# Fitting a minibinder to a GIY-YIG nuclease

How do you cover a patch of helical protein surface where leucine, valine and isoleucine sit among amides and charges? The greasy side chains favor a close hydrophobic partner, while any polar group that loses its water needs a new hydrogen bond. That is the problem posed by this site on a GIY-YIG nuclease family protein from Bacillota.

Target sequence: MDDYEFKGVKLTPKVFEKLLIQLFDGKQFERKDAIDKIRKYHVENGGIVEENRDLVSVFKKASQNLKSSNSGLTNKSYGDWELHYQVKELQGVVEHVEDKTIDYAVDEIFGSGDNSVYLYYYDIYKRLAEEHGETTWPCKIGRTDRDPIQRVIGQAGTCYPELPHVALIIHCDDSSLLENAVHNVLKAQNKWMSSAPGTEWFVTSPDKVKKIYFMIQEEK

Starting binder, 65 residues: SEEEERERRRQEYARIFRRAMRLLKEEGGLEVVIKYLQYVIEYAEHNDVVSTEDVKKVFEEVMGE

In silico complex, binder last:
């Protein structure tokens, strides 16, 4: 009874993450069911849930953190989730990135602010598209509130024999809003690679994403 | 304050949403706009940056132009 780690602790996104791993590893679940079970479990073991706490918001933050750390959380469809938790040292990404100093060339950098939206791709996919006369290829479009080059290096790890080609870094004040805006435009245009790992791969190009950015950010 | 920051984010997203919807209406017509609305509503359910009422308002405005 006295060994509950979060006895007397509020149900924060960080606590919710740990409970989600503990209770739902290896399971498929709906958001509502996860919220209800975790709230009940936390309170039953002596944790605190503030009256009027927005647990949907807590879930959103926790799931975002697990997705961004590559911890095995997958959104299969609206409201449906699956978790196969991966131990961080098995990911290998942090250790390999720390061993290298990389002088990264970036094609274009624009905007201002301490957040970033970035676009990268692997050259082989661009070359293949060009050989077939196409002007779009698989591009990853993500965001960070830290150094975008370090974010890209962390995602790439050592699984490929070449580094990602970073075509765009767009500095902004709120990368969550900007990334979502770009993603939703591309999804509406049927450019989303929904079967790719994660949620950030699109068949597009740096030029097309740049045009979307200027259309949605600048006043004419 | 937190409430002022939330309102600022909502106003920013509303501007972005309106501009994106106009772009998509002009390039892809109603079908593409409806798909865009579905993704915007999904985002609204996971975040505090846009309300369903705001989405309806902007949709009616843009489609009535």

All structures and outcomes here come from computation, not from experiment. Each candidate is made from the running best and compared with it. Residues numbered 174 and above are the target's, and those up to 65 are the binder's.

## The two binder helices and the loop

Problem: In helix 1, R19 hydrogen-bonds to the backbone of target M215 and E218 and touches I216, while L24 rests on V185 and Q189. In helix 2, Y43 bonds to S176 and lies against N180. What do R19Y, L24H and Y43N do together?

Solution: Predicted affinity decreases sharply. The candidate has no reliable docked position, so the loss cannot be traced to any one edit.

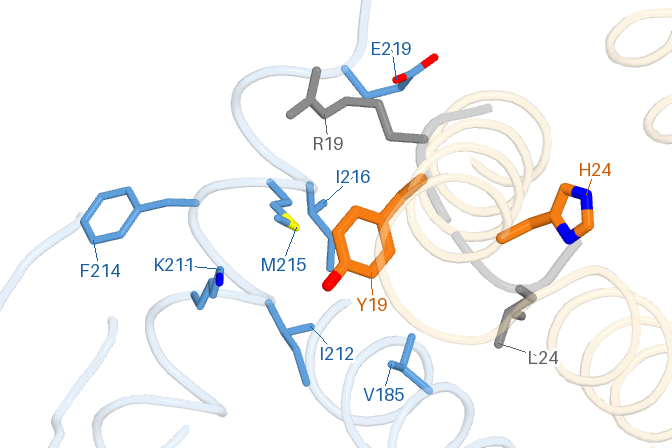
R19Y and L24H near target V185, M215 and I216, with old side chains in gray, new ones in orange and target residues in blue. Dashes in these pictures mark polar contacts in a single prediction; the text counts only contacts that most of the models share.

Problem: R9 forms a salt bridge with target D174 and touches L177. Y36 covers N184, V185 and A188, and A44 has no steady contact. How does a candidate with R9N, Y36I and A44S fare?

Solution: It is predicted to bind far worse, and its placement is uncertain. Losing the charge or the ring could each contribute.

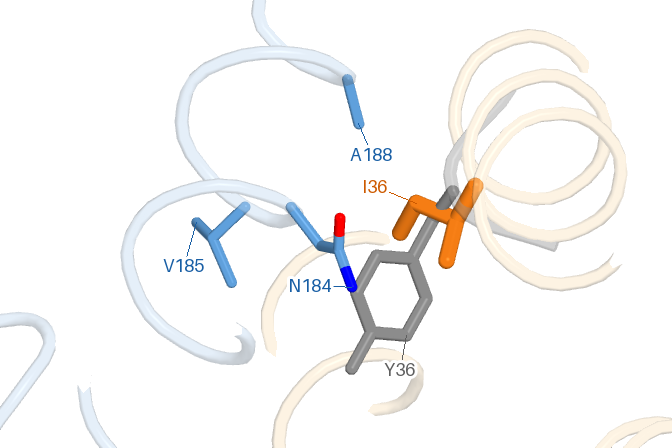
Y36I beside target N184, V185 and A188.

Problem: R19K trades the guanidinium group that reaches the backbone of M215 and E218 for an amine. Does the difference matter?

Solution: The prediction hardly moves, and the starting design stays. K19 keeps the I216 contact and the E218 bond, which suggests the M215 bond is dispensable.

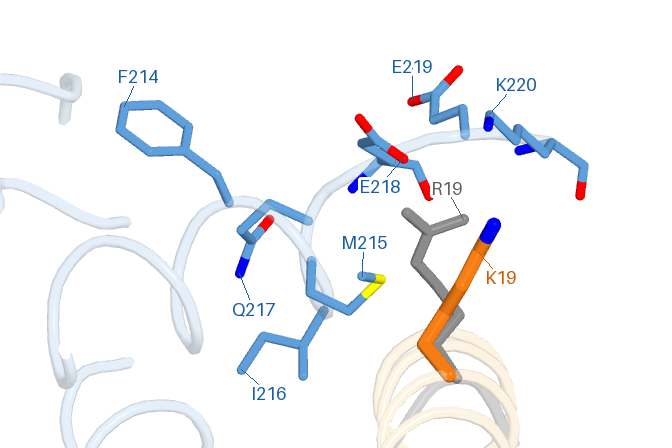
R19K beside target M215, I216 and E218.

Problem: K35, in helix 2, leans on target A188 and hydrogen-bonds to N190. What happens with K35L?

Solution: Predicted affinity is about level, so the edit is not kept. Leucine still touches A188 but cannot bond to N190. Elsewhere, binder E27 gains a bond to Q189, while R9 and V49 lose touch with L177. These shifts may offset one another.

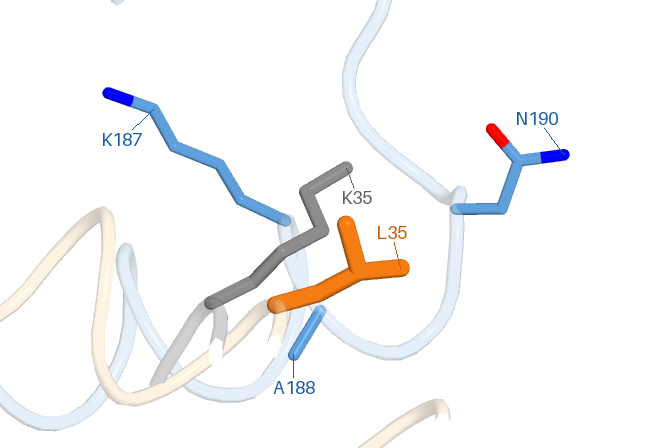
K35L near target K187, A188 and N190.

Problem: R9 pairs with D174, L24 meets V185 and Q189, and V49, in a binder loop, touches L177. What is the effect of R9S, L24I and V49I?

Solution: This candidate comes out behind in the prediction, with no trustworthy docked structure. Serine is too short and uncharged to replace the salt bridge, but either isoleucine could also be responsible.

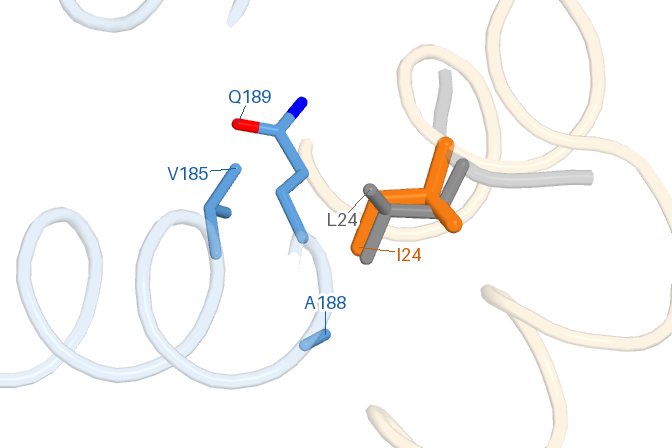
L24I near target V185, A188 and Q189.

## The A188 edge and the surface around L177

Problem: K35R keeps the positive charge on the side chain that meets A188 and N190 but changes its tip. How does arginine compare?

Solution: Predicted affinity increases, and K35R enters the running best. R35 retains both contacts and adds a hydrogen bond to the A188 backbone, which may help in this setting. E27 also bonds to Q189, while R19 loses its M215 bond and V49 leaves L177.

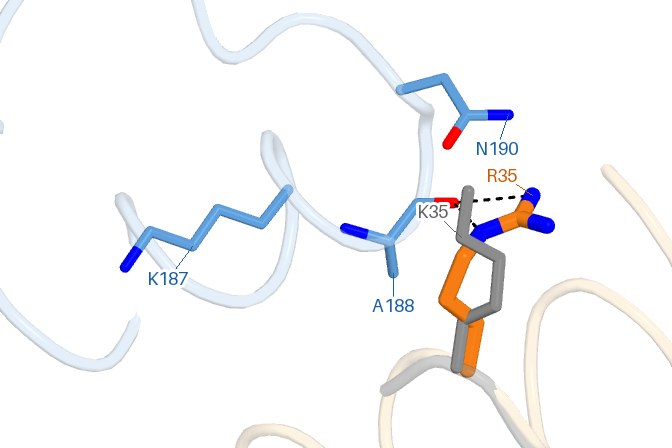
K35R near target K187, A188 and N190.

Problem: E12, in helix 1, lies against the hydrophobic side chain of target L177. What does E12Y change?

Solution: The result is a predicted gain, and the edit is carried forward. Y12 touches L177 and Q217 and hydrogen-bonds to the latter, while binder Y43 now reaches L177 too. Tyrosine probably suits this mixed spot by offering the leucine a ring and the glutamine a polar partner.

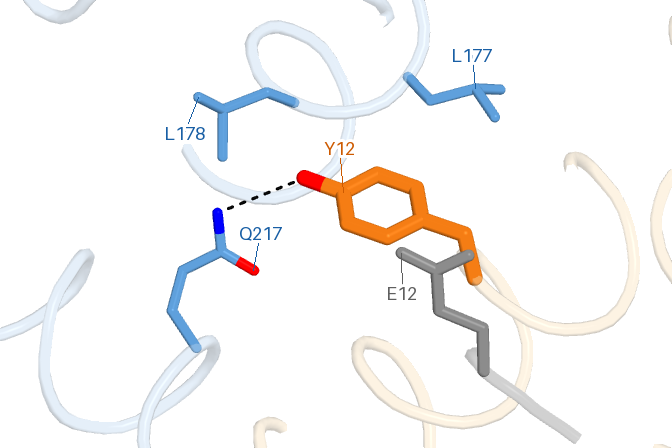
E12Y with target L177, L178 and Q217.

Problem: I16 sits against target A181 and I216, A20 only grazes V185 and I216, and R35 bonds to A188 and N190. What follows from I16Y, A20V and R35Q?

Solution: A large predicted loss follows, and the binder cannot be placed with confidence. Enlarging two residues a helical turn apart may crowd the interface, though R35Q cannot be ruled out.

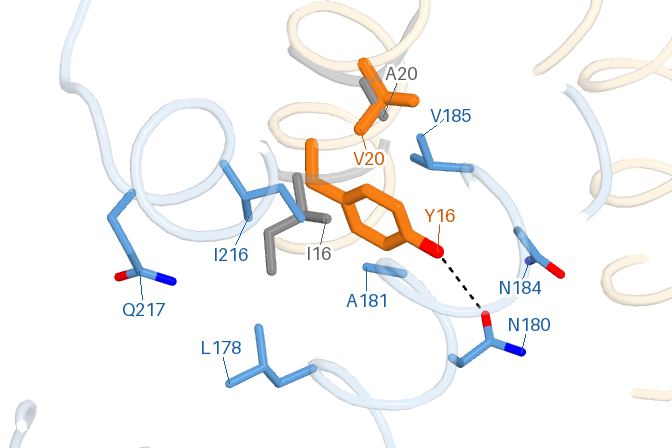
I16Y and A20V near target A181, V185 and I216.

Problem: Y43 bonds to S176 and contacts L177 and N180. How does the design respond when Y43F removes its hydroxyl?

Solution: The candidate is predicted to bind better and becomes the running best. F43 still lies against L177 and N180, and V49 returns to L177. The S176 bond may not have repaid the cost of taking the hydroxyl out of water.

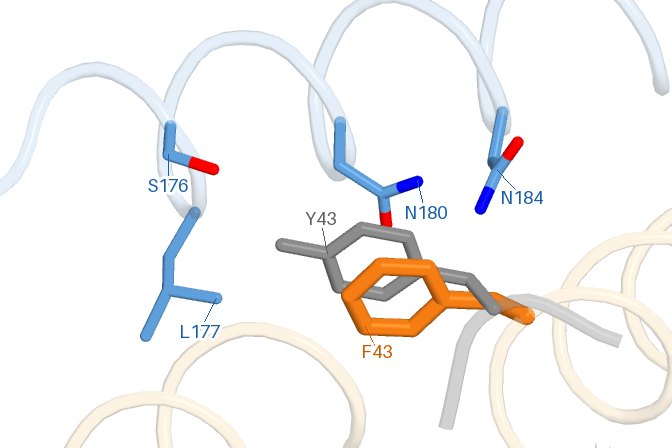
Y43F with target S176, L177 and N180.

Problem: F43L swaps the ring against L177 and N180 for a smaller, branched hydrophobic group. Are the two interchangeable?

Solution: Predicted affinity falls steeply, so F43 stays. L43 merely brushes N180 and N184. R9 and V49 lose L177, and binder Y13 loses its hydrogen bond to N180. The ring's breadth seems to support this whole cluster.

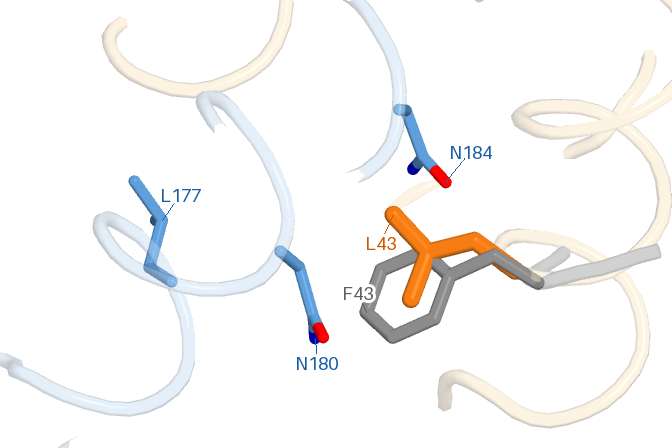
F43L with target L177, N180 and N184.

## The hydrophobic center and its surroundings

Problem: I16 touches A181 and I216, and Y36 covers N184, V185 and A188. R19 now bonds to the backbone of I216 and E218 and forms a salt bridge with E219. What do I16L, R19N and Y36F bring?

Solution: The candidate comes out ahead in the prediction, and all three edits are kept. L16 adds contacts with L177 and L178, N19 holds the backbone bonds without the salt bridge, and F36 touches the same residues as tyrosine. Y12 also reaches D174, and binder R15 meets E219. Leucine's wider hydrophobic reach is a plausible cause, but the edits share the credit.

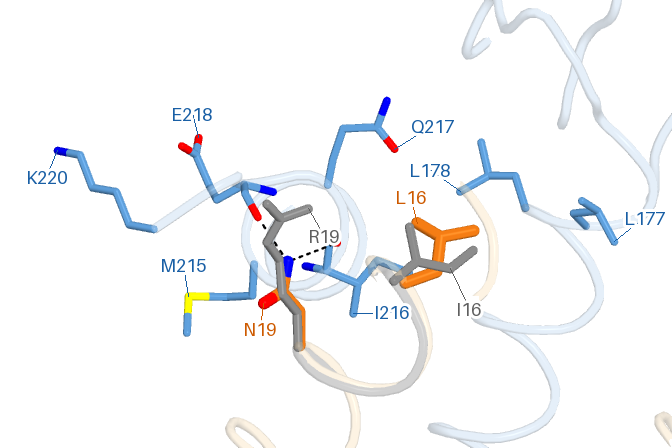
R19N and I16L near target L177, L178, I216 and E218.

Problem: V32, in helix 2, touches target A188. What does the bulkier V32F do?

Solution: There is no clear predicted change, and valine remains. F32 meets Q189 instead. L24 picks up A188 as F36 loses it, and E27 engages Q189, so the contacts appear to be rearranged for no net benefit.

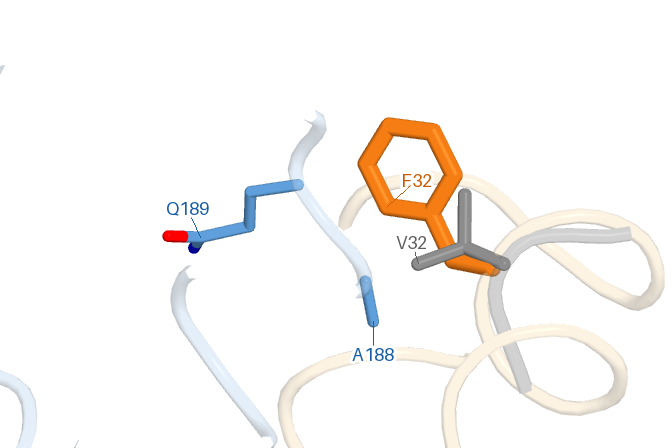
V32F beside target A188 and Q189.

Problem: L16 nestles among L177, L178, A181 and I216. Can L16Q put an amide of similar size there?

Solution: The edit brings a large predicted loss and is dropped. Q16 retains only A181, and a bond from E27 to Q189 does not compensate. These nonpolar side chains offer an amide no hydrogen bonds, which likely explains the result.

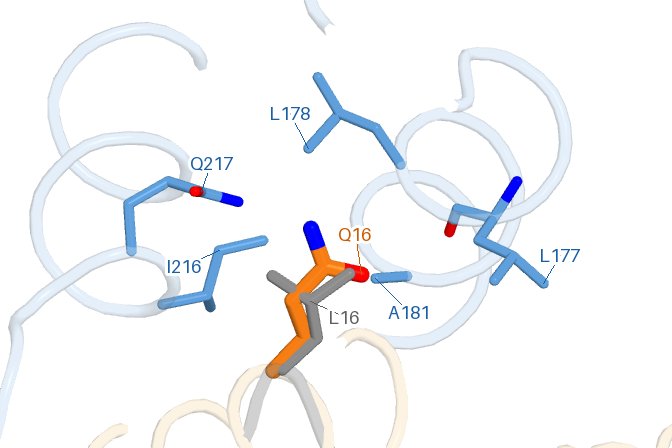
L16Q among target L177, L178, A181 and I216.

Problem: In the running best, R35 touches A188 and bonds to its backbone, but no longer to N190. What does the reversal R35K do?

Solution: The two come out about even in the prediction, and R35 stays. Lysine keeps the A188 contact and exchanges the backbone bond for one to N190. Arginine's earlier advantage apparently depends on the surrounding design.

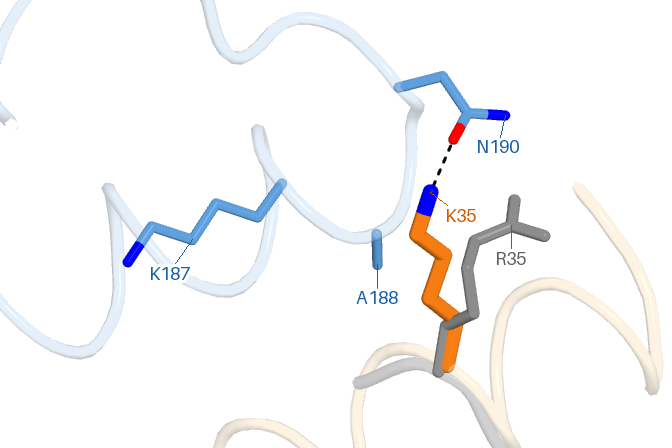
R35K near target K187, A188 and N190.

Problem: Neither A14 nor F17, both in helix 1, has a steady contact with the target. What comes of A14L and F17A?

Solution: Predicted affinity increases, and both edits are carried forward. Neither new residue makes steady target contact, and F36 loses A188, so the contacts do not explain the gain. A change in how the binder's own helices fit together is one possibility.

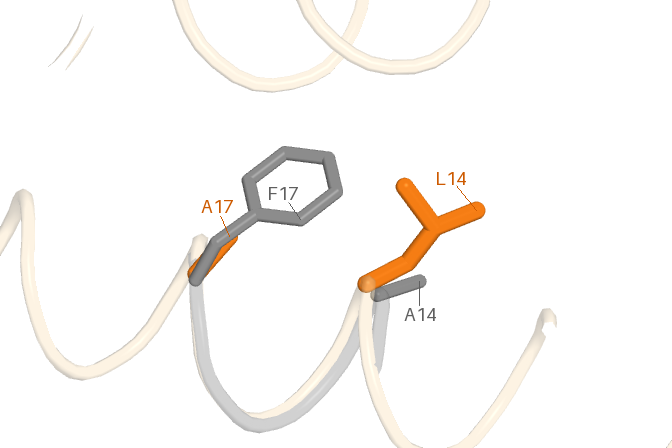
A14L and F17A, with the old binder overlaid on the new pose and no target residue close enough to draw.

## The whole interface

That last candidate is the best overall. It carries E12Y, A14L, I16L, F17A, R19N, K35R, Y36F and Y43F, has a confidently modelled interface, and is predicted to bind far better than the start.

Final sequence: SEEEERERRRQYYLRLARNAMRLLKEEGGLEVVIRFLQYVIEFAEHNDVVSTEDVKKVFEEVMGE

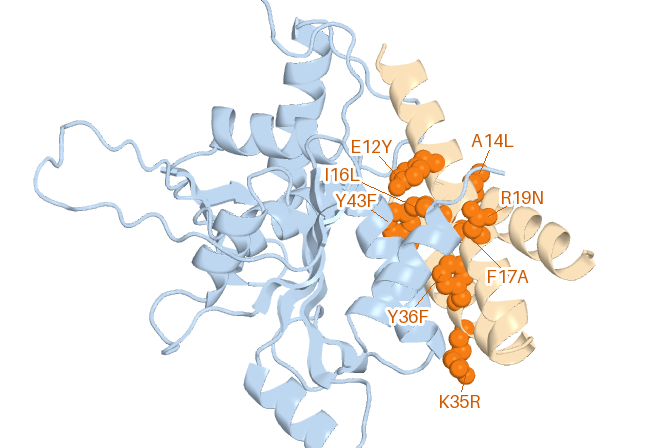
The final complex, with the target in pale blue, the binder in pale orange and side chains that differ from the start as orange spheres.

The predictions favor a hydrophobic center, with leucine at binder position 16 against target L178, A181 and I216. Around L177 they favor rings: tyrosine at 12, where it can also bond to Q217, and phenylalanine at 43. Y13, L23, L24, F36 and Y39 extend the contact surface, though none is tested alone.

The polar edges look more forgiving. Arginine, lysine and asparagine at 19 all reach the target backbone, and position 35 accepts arginine, lysine or leucine, with arginine ahead in one setting. R9, R15 and E27 form modelled salt bridges with D174, E219 and K211, whose separate value is unknown.

The clearest things to avoid are a polar amide at 16 and leucine in place of the ring at 43. Extra bulk at 32 brings no predicted benefit. Replacing R9 or L24, or enlarging 16 and 20 together, calls for caution, since those changes appear only in combinations predicted to bind worse.